# Side-chain swaps in an antibody against a Parabacteroides integrase-like domain

The surface covered by the binder consisted of helical faces and an adjoining loop, where hydrophobic side chains lay among acidic and basic ones. It belonged to a phage integrase SAM-like domain-containing protein from Parabacteroides, and the sequence used may represent a single domain.

Target sequence: MDEKDLVEGIREYISLLQKEGRYSSAKSYQDAMNSFIRYSGTDRIPYTYINKDTLRRYEAYLLEKGCMRNTVSTYIRRLRCIY

Starting antibody Fv: VH: QVQLQESGPGLVAPSQSLSITCTVSGFSPTYHTDNWVRQPPGKGLEWLGMITYSGSISYNSALKSRLSISKDNSKSQVFLKMNSLHTDDTARYYCARYGLGGKYYWGQGTTVTVSS VL: DIVLTQSPASLSASVGETVTITCRASGNIYNYLAWYQQKQGKSPQLLVYYANFLFDGVPSRFSGSGSGTQYSLKINSLQPDDFGSYYCQHRRRPQTFGGGTKLEIK

In silico complex, binder last:
Amino acid sequence: MDEKDLVEGIREYISLLQKEGRYSSAKSYQDAMNSFIRYSGTDRIPYTYINKDTLRRYEAYLLEKGCMRNTVSTYIRRLRCIY
Amino acid sequence: QVQLQESGPGLVAPSQSLSITCTVSGFSPTYHTDNWVRQPPGKGLEWLGMITYSGSISYNSALKSRLSISKDNSKSQVFLKMNSLHTDDTARYYCARYGLGGKYYWGQGTTVTVSS
Amino acid sequence: DIVLTQSPASLSASVGETVTITCRASGNIYNYLAWYQQKQGKSPQLLVYYANFLFDGVPSRFSGSGSGTQYSLKINSLQPDDFGSYYCQHRRRPQTFGGGTKLEIK
């Protein structure tokens, strides 16, 4: 409430997609959110942390862990849409 | 090797103020949030407040009027001040830092006894 | 302010048993819930964050679950090292801890 963060923003958007009946899109955002929370090791992630450099580091992390390129591209695109 | 060390007064008289310093060493400069937590003897954990990497502060509502949290990034220090002490403020005081990448660290805590 | 009601306050169990500790919130906390273990004389240690994500290095016999206002920590096949106190914490504002659960050897 005093401080807005990334996870709050993504959950609000997921809720909007679900209300619009866009369940596949909502799941895609939820998967991306969950992946980023695991990467971050925390659920309190300020919006000011998210930028081109942090997203590149996250992308490298996913590739190192063996994620498929299509999955990585989707996760990055979903996070970028929130910003 | 990351270490958090709390340094406080030990014994303080009622109505006076408490100041505790958390000194952080070995932590790479990156996003982090610092938390203060206390635990009265034989009792549970109580969150006191936090300060984010960007300087935003949040306090326990019941204690907000008596608390002040600040930091000095050049010294890697985080500060807790509590005014108008009561004997019920006797507790072990912890600082804890979390940062991105699963970096979670707690100090050993420092005991503060409020007694005349 | 959101209040966490943790139950049970104490629990006796034997090595090898499975136990469940619950944490109920007075309002929706949207999975912003963490679980901590604290052994006698030690600082708390994070077990679970965001309701069900296991913190790195925590044994897989620990698991978190729940949503909305109801959350649980499950410990399968208790080991001697698992006895101690457990706390839930929500991370909405202001943050609060549950009252704790003391897990003792039967």

All structures and binding effects described here were computed, and none was measured. Residues are numbered sequentially along each chain, with binder residues marked heavy or light. Each mutant was made from, and compared with, the best design so far, called the parent.

1. Light p.Tyr30Glu left predicted affinity about unchanged. In CDR-L1, the tyrosine had rested against target Arg11, whereas glutamate only grazed it. The opposite charges formed no salt bridge, and the parent was retained.

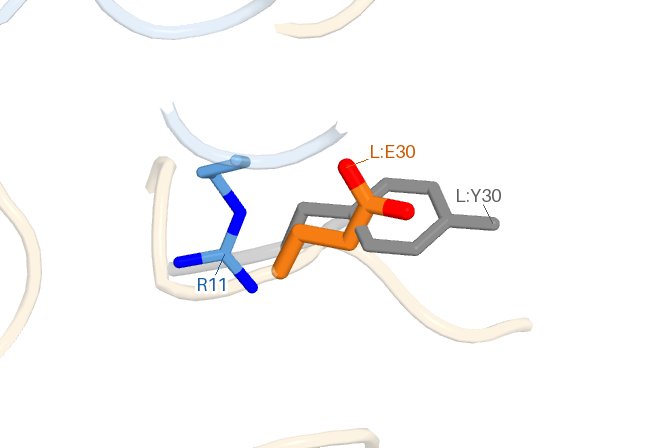
Light p.Tyr30Glu beside target Arg11, with the old side chain gray, the new one orange and the target blue. In every panel, a dashed line is a polar contact in that particular model; the discussion ignores those that don't recur across predictions.

2. Heavy p.Ser58Thr + light p.Tyr30Phe + light p.Arg92Ile ranked level with the parent and was not kept. Light Phe30 preserved the packing on target Arg11, suggesting that the tyrosine hydroxyl was dispensable. The other two positions had little contact with the target before or after.

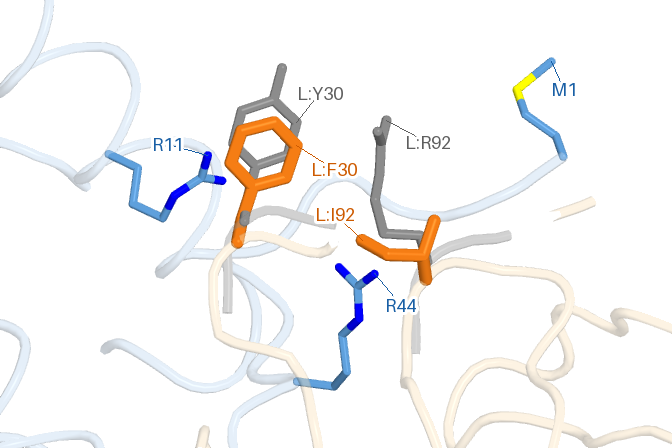
Light p.Tyr30Phe + light p.Arg92Ile with target Met1, Arg11 and Arg44.

3. Light p.Arg93Tyr increased predicted affinity and became the parent. The CDR-L3 arginine had touched target Asp2 and hydrogen-bonded to the Glu3 backbone, but it also lay near the positive charge of target Arg44. Tyrosine packed against Arg44 instead, probably replacing repulsion with a favorable contact between ring and arginine.

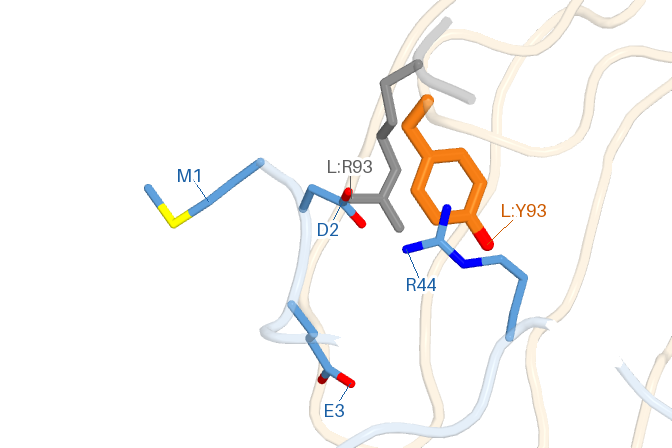
Light p.Arg93Tyr with target Met1, Asp2, Glu3 and Arg44.

4. Heavy p.Ser56Glu + light p.Tyr49Val + light p.Arg91Met ranked far lower, and no reliable binding mode emerged. In the parent, the framework residue light Tyr49 had covered target Ile37, Gly41 and Thr42, while light Arg91 formed a salt bridge with target Asp43. Losing the ring or the charge could have been costly, but the swaps were not separated.

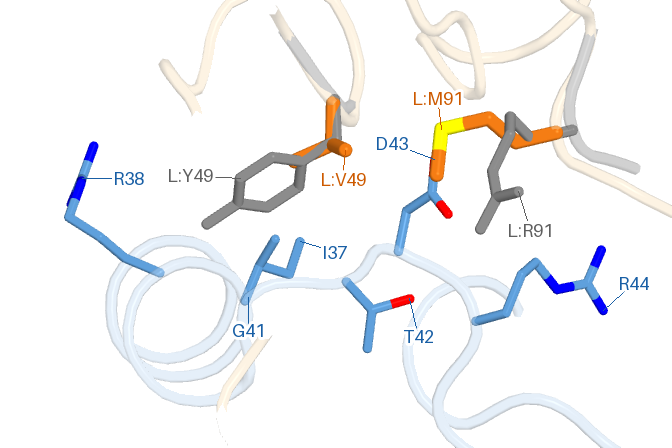
Light p.Tyr49Val + light p.Arg91Met, overlaid on the parent's pose, with target Ile37, Gly41, Thr42 and Asp43.

5. Light p.Tyr49Thr + light p.Phe53Trp + light p.Tyr93His was predicted to destabilize the complex greatly. The mutant could not be placed with confidence. All three swaps altered rings that had lain against the target, around Ile37 or at Arg44, so none could be blamed individually.

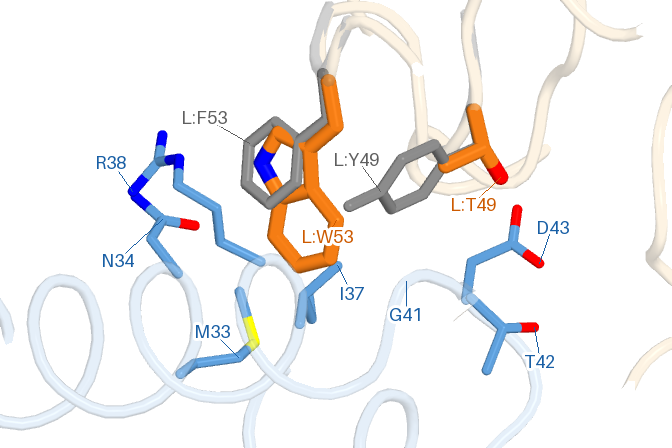
Light p.Tyr49Thr + light p.Phe53Trp, overlaid on the parent's pose, with target Asn34, Ile37, Arg38 and Thr42.

6. With light p.Phe53Glu, predicted affinity decreased sharply, and the pose became uncertain. The CDR-L2 phenylalanine had lain along a helix, across target Asn34, Ile37 and Arg38. Despite the nearby arginine, this patch apparently suited a nonpolar ring better than a carboxylate, which is costly to remove from water.

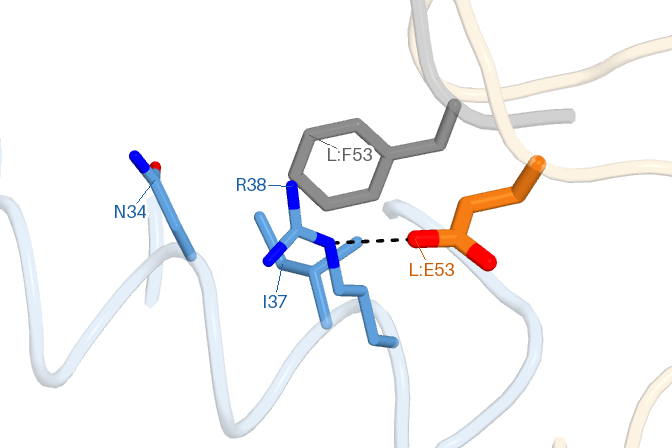
Light p.Phe53Glu with target Asn34, Ile37 and Arg38.

7. Light p.Tyr50Gly weakened the modelled interaction. This CDR-L2 tyrosine had packed against target Val7, Met33, Ile37 and Asp43 and hydrogen-bonded to Arg11. Glycine kept only the backbone hydrogen bond to target Asp43, presumably leaving the hydrophobic patch poorly covered.

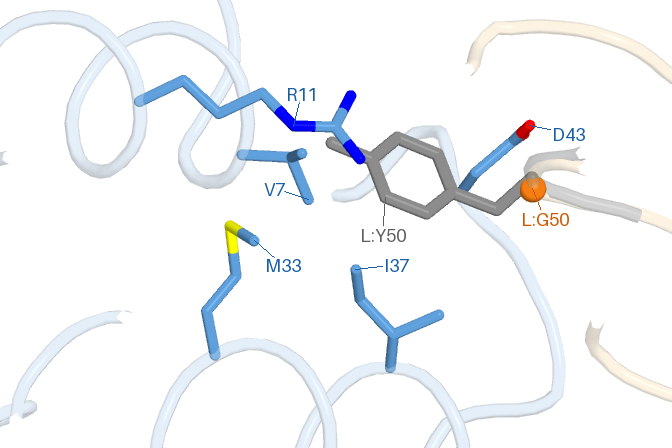
Light p.Tyr50Gly with target Val7, Arg11, Met33, Ile37 and Asp43.

8. Light p.Tyr32Asn was predicted to diminish binding severely. The CDR-L1 tyrosine had spanned target Val7, Glu8, Asp43 and Arg44, with hydrogen bonds to Asp5 and the Glu8 backbone. Asparagine, probably too short to cross this surface, engaged only target Asp43. The binder shifted, and heavy Gly101 and Gly102 lost their backbone hydrogen bonds to target Ser40.

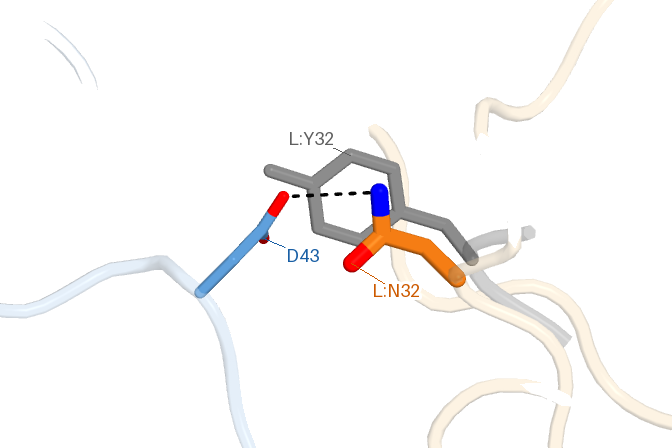
Light p.Tyr32Asn beside target Asp43, with the parent overlaid on the mutant's pose.

9. Light p.Arg92Tyr ranked lower. In this parent, the CDR-L3 arginine formed a salt bridge with target Glu8, whereas tyrosine found no lasting partner. The lost bridge may have contributed, but the arginine's value seemed to depend on context, since mutant 2 had tolerated isoleucine when there was no bridge to lose.

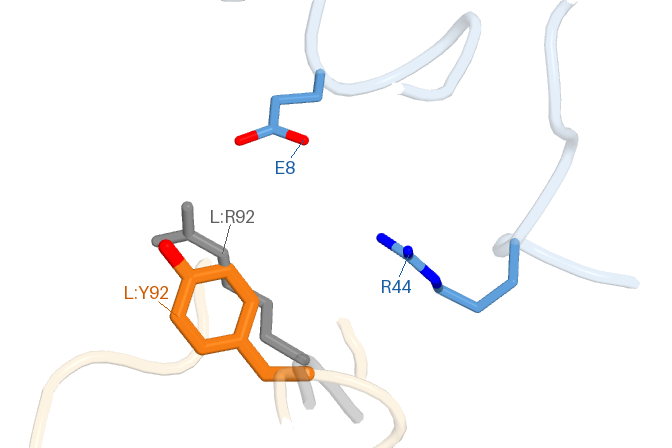
Light p.Arg92Tyr with target Glu8 and Arg44.

10. The modelled interaction became much weaker with heavy p.Leu100Asp, which gave no dependable pose. Leucine had extended from CDR-H3 onto target Ile45 and Tyr49. A short, charged side chain was probably a poor match for these largely nonpolar neighbors.

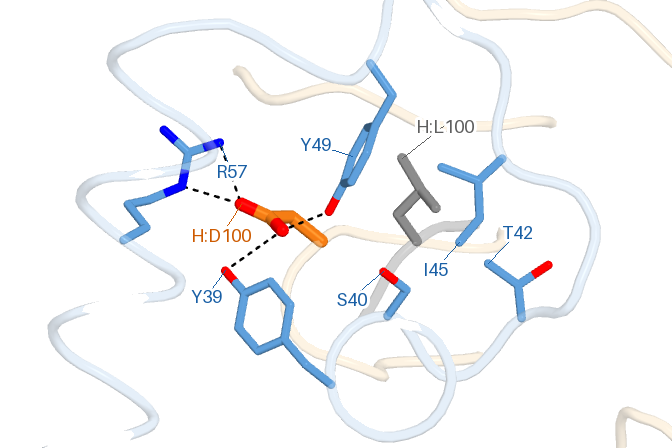
Heavy p.Leu100Asp with target Ser40, Ile45 and Tyr49.

11. Heavy p.Gly102Ile + light p.Tyr50Asp + light p.Phe55Leu greatly decreased predicted affinity and left the binder's placement unresolved. Heavy Gly102 had paired backbone to backbone with target Ser40, an approach that a branched side chain might obstruct. Light Asp50 also replaced a ring with a charge at the hydrophobic patch. The share of each swap remained unknown.

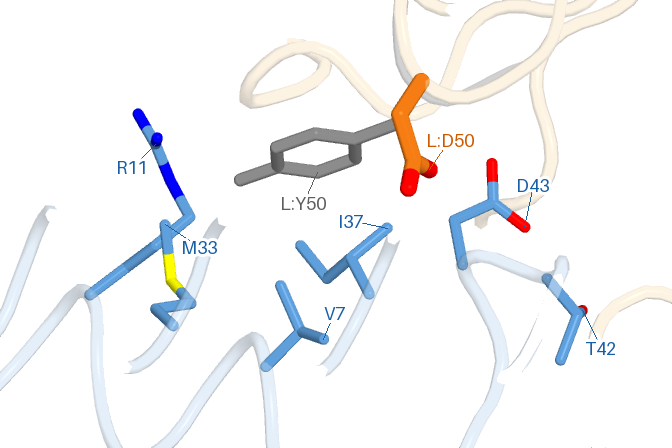
Light p.Tyr50Asp, overlaid on the parent's pose, with target Val7, Arg11, Met33, Ile37 and Asp43.

12. Heavy p.Tyr31Phe + heavy p.Leu100Lys + light p.Tyr93Trp ranked far lower. Heavy Phe31 still met target Pro46, but heavy Lys100 gave up the leucine's packing and only brushed target Tyr49. Light Trp93 lay against target Asp2 instead of Arg44. The result fitted an intolerance of charge at heavy position 100, without isolating it.

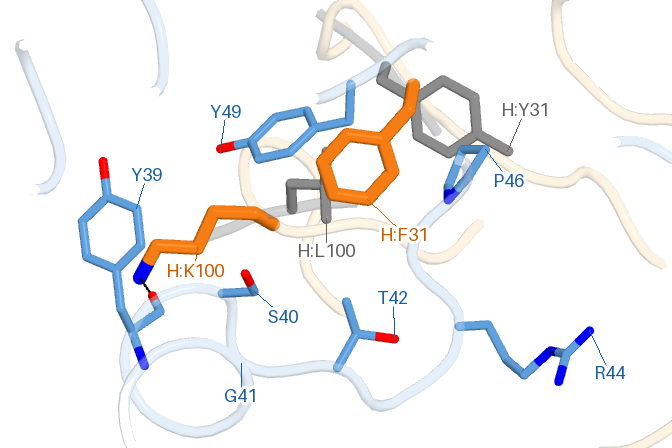
Heavy p.Tyr31Phe + heavy p.Leu100Lys with target Ser40, Pro46 and Tyr49.

13. Heavy p.Gly102Thr + light p.Tyr50Asn + light p.Arg91Asn was predicted to destabilize the complex. Heavy Thr102 lacked the backbone bond to target Ser40. Light Asn50 kept the hydrogen bond to target Arg11 but no longer reached Val7 or Met33, and light Asn91 reduced the salt bridge with target Asp43 to a hydrogen bond. Any of these losses could have mattered.

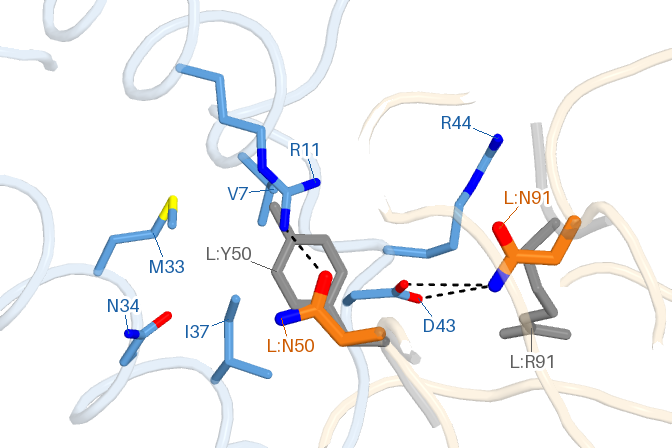
Light p.Tyr50Asn + light p.Arg91Asn with target Val7, Arg11, Met33, Ile37 and Asp43.

14. Light p.Tyr32Arg made little difference to the modelled interaction and was not kept. Arginine formed a salt bridge with target Asp5, packed on Val7 and hydrogen-bonded to the Asp43 backbone. Unlike asparagine, it apparently had enough reach to replace tyrosine. Its proximity to target Arg44, and the loss of the bridge between light Arg92 and target Glu8, may have offset any gain.

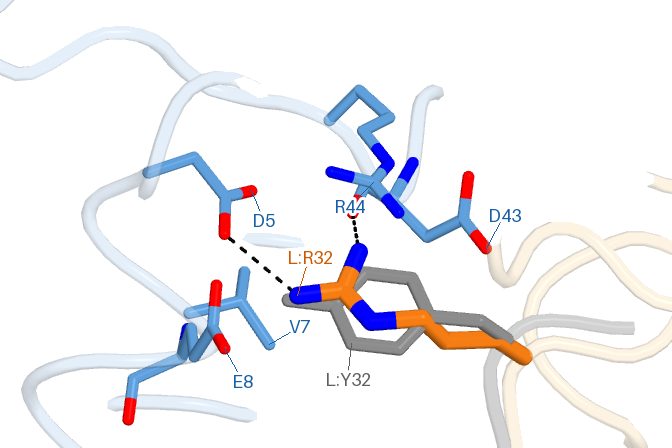
Light p.Tyr32Arg with target Asp5, Val7, Glu8, Asp43 and Arg44.

15. Light p.Tyr30Glu, now in the parent carrying light Tyr93, was predicted to boost binding and was carried forward. Glutamate again scarcely met target Arg11, so local contacts did not explain the gain. Elsewhere, heavy Tyr31 left target Pro46 to pack on target Tyr49 and Thr54 and hydrogen-bond to Asn51. Light Arg92 lost its salt bridge, which was evidently not essential. Comparison with mutant 1 suggested that a swap's value can depend on the surrounding sequence.

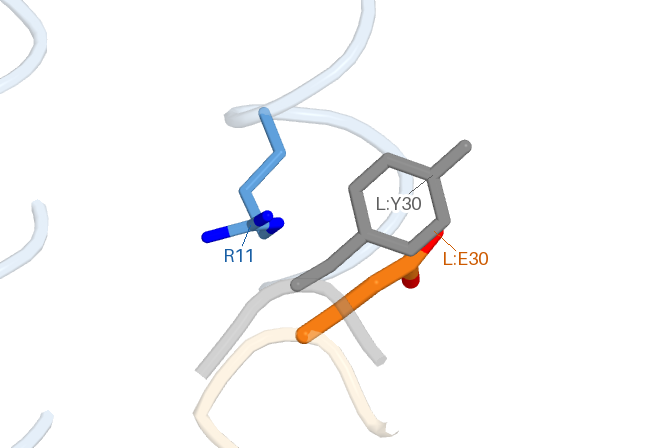
Light p.Tyr30Glu with target Arg11.

16. Predicted affinity decreased with light p.Tyr50Val. Of the tyrosine's contacts, valine retained only target Ile37. The pose moved, and heavy Tyr31 lost target Asn51 and Thr54. Hydrophobicity alone thus seemed insufficient, and the glycine, aspartate and asparagine mutants were also consistent with a need for the long aromatic side chain.

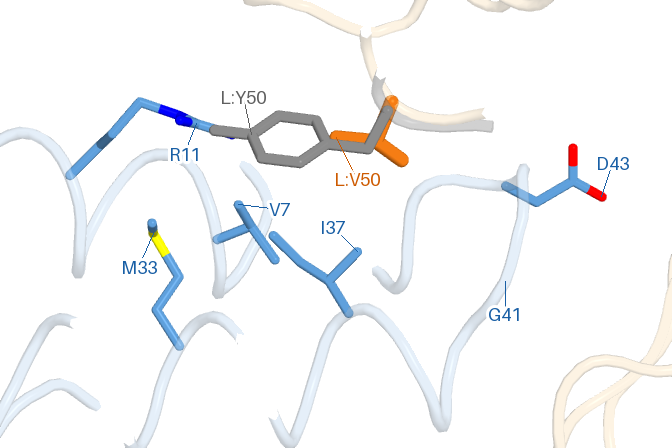
Light p.Tyr50Val with target Val7, Arg11, Met33, Ile37 and Asp43.

17. Heavy p.Tyr31Leu + heavy p.Ser54Tyr + light p.Leu33Gln ranked higher and became the parent. In CDR-H2, heavy Tyr54 exchanged the serine's hydrogen bond to target Glu3 for packing on target Thr48 and Tyr49, and heavy Thr52 also met that tyrosine. Heavy Leu31 stayed on target Tyr49 but gave up Asn51 and Thr54, while light position 33 remained peripheral. Fuller enclosure of target Tyr49 was a plausible cause, although no single swap could be credited.

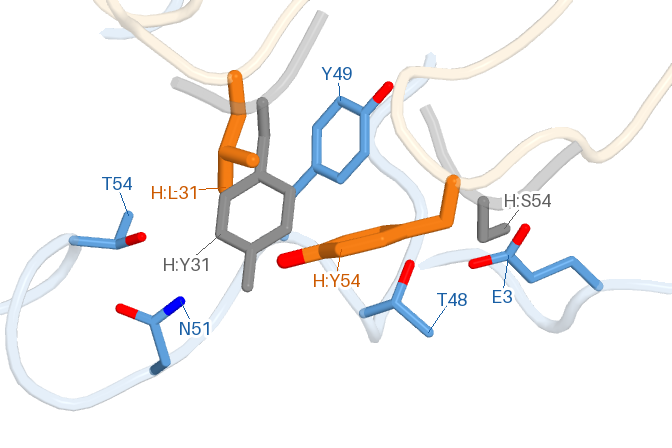
Heavy p.Tyr31Leu + heavy p.Ser54Tyr with target Glu3, Thr48, Tyr49, Asn51 and Thr54.

Mutant 17 was the best design overall, ranking far higher than the start, with a confidently predicted interface. It carried heavy p.Tyr31Leu + heavy p.Ser54Tyr + light p.Tyr30Glu + light p.Leu33Gln + light p.Arg93Tyr.

Final design: VH: QVQLQESGPGLVAPSQSLSITCTVSGFSPTLHTDNWVRQPPGKGLEWLGMITYYGSISYNSALKSRLSISKDNSKSQVFLKMNSLHTDDTARYYCARYGLGGKYYWGQGTTVTVSS VL: DIVLTQSPASLSASVGETVTITCRASGNIENYQAWYQQKQGKSPQLLVYYANFLFDGVPSRFSGSGSGTQYSLKINSLQPDDFGSYYCQHRRYPQTFGGGTKLEIK

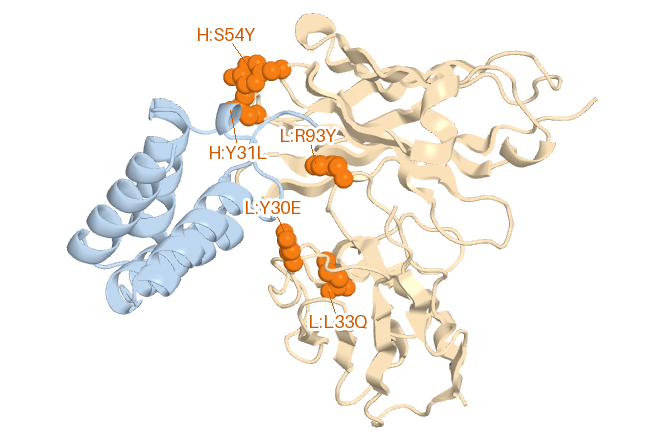
The whole final complex, with the target pale blue, the binder pale orange and side chains that differ from the start as orange spheres.

The predictions favored aromatic cover for the target's helices, with light Tyr50 over target Val7, Met33 and Ile37, and light Phe53 over target Asn34, Ile37 and Arg38. Light position 32 needed the reach of tyrosine or arginine to meet target Asp5 and Val7. Along the target loop, the preferred residues were nonpolar leucine at heavy position 100 and tyrosine at light position 93, beside target Arg44. Light Glu30 helped only once that tyrosine was present.

Evidence from combined swaps, and therefore less certain, supported keeping light Tyr49, light Arg91 opposite target Asp43, and heavy Gly102 against the target Ser40 backbone, and adding heavy-chain packing around target Tyr49. The changes to avoid were shortening light Tyr32 or Tyr50, putting charge at light position 53 or heavy position 100, placing tyrosine at light position 92, and restoring arginine at light position 93.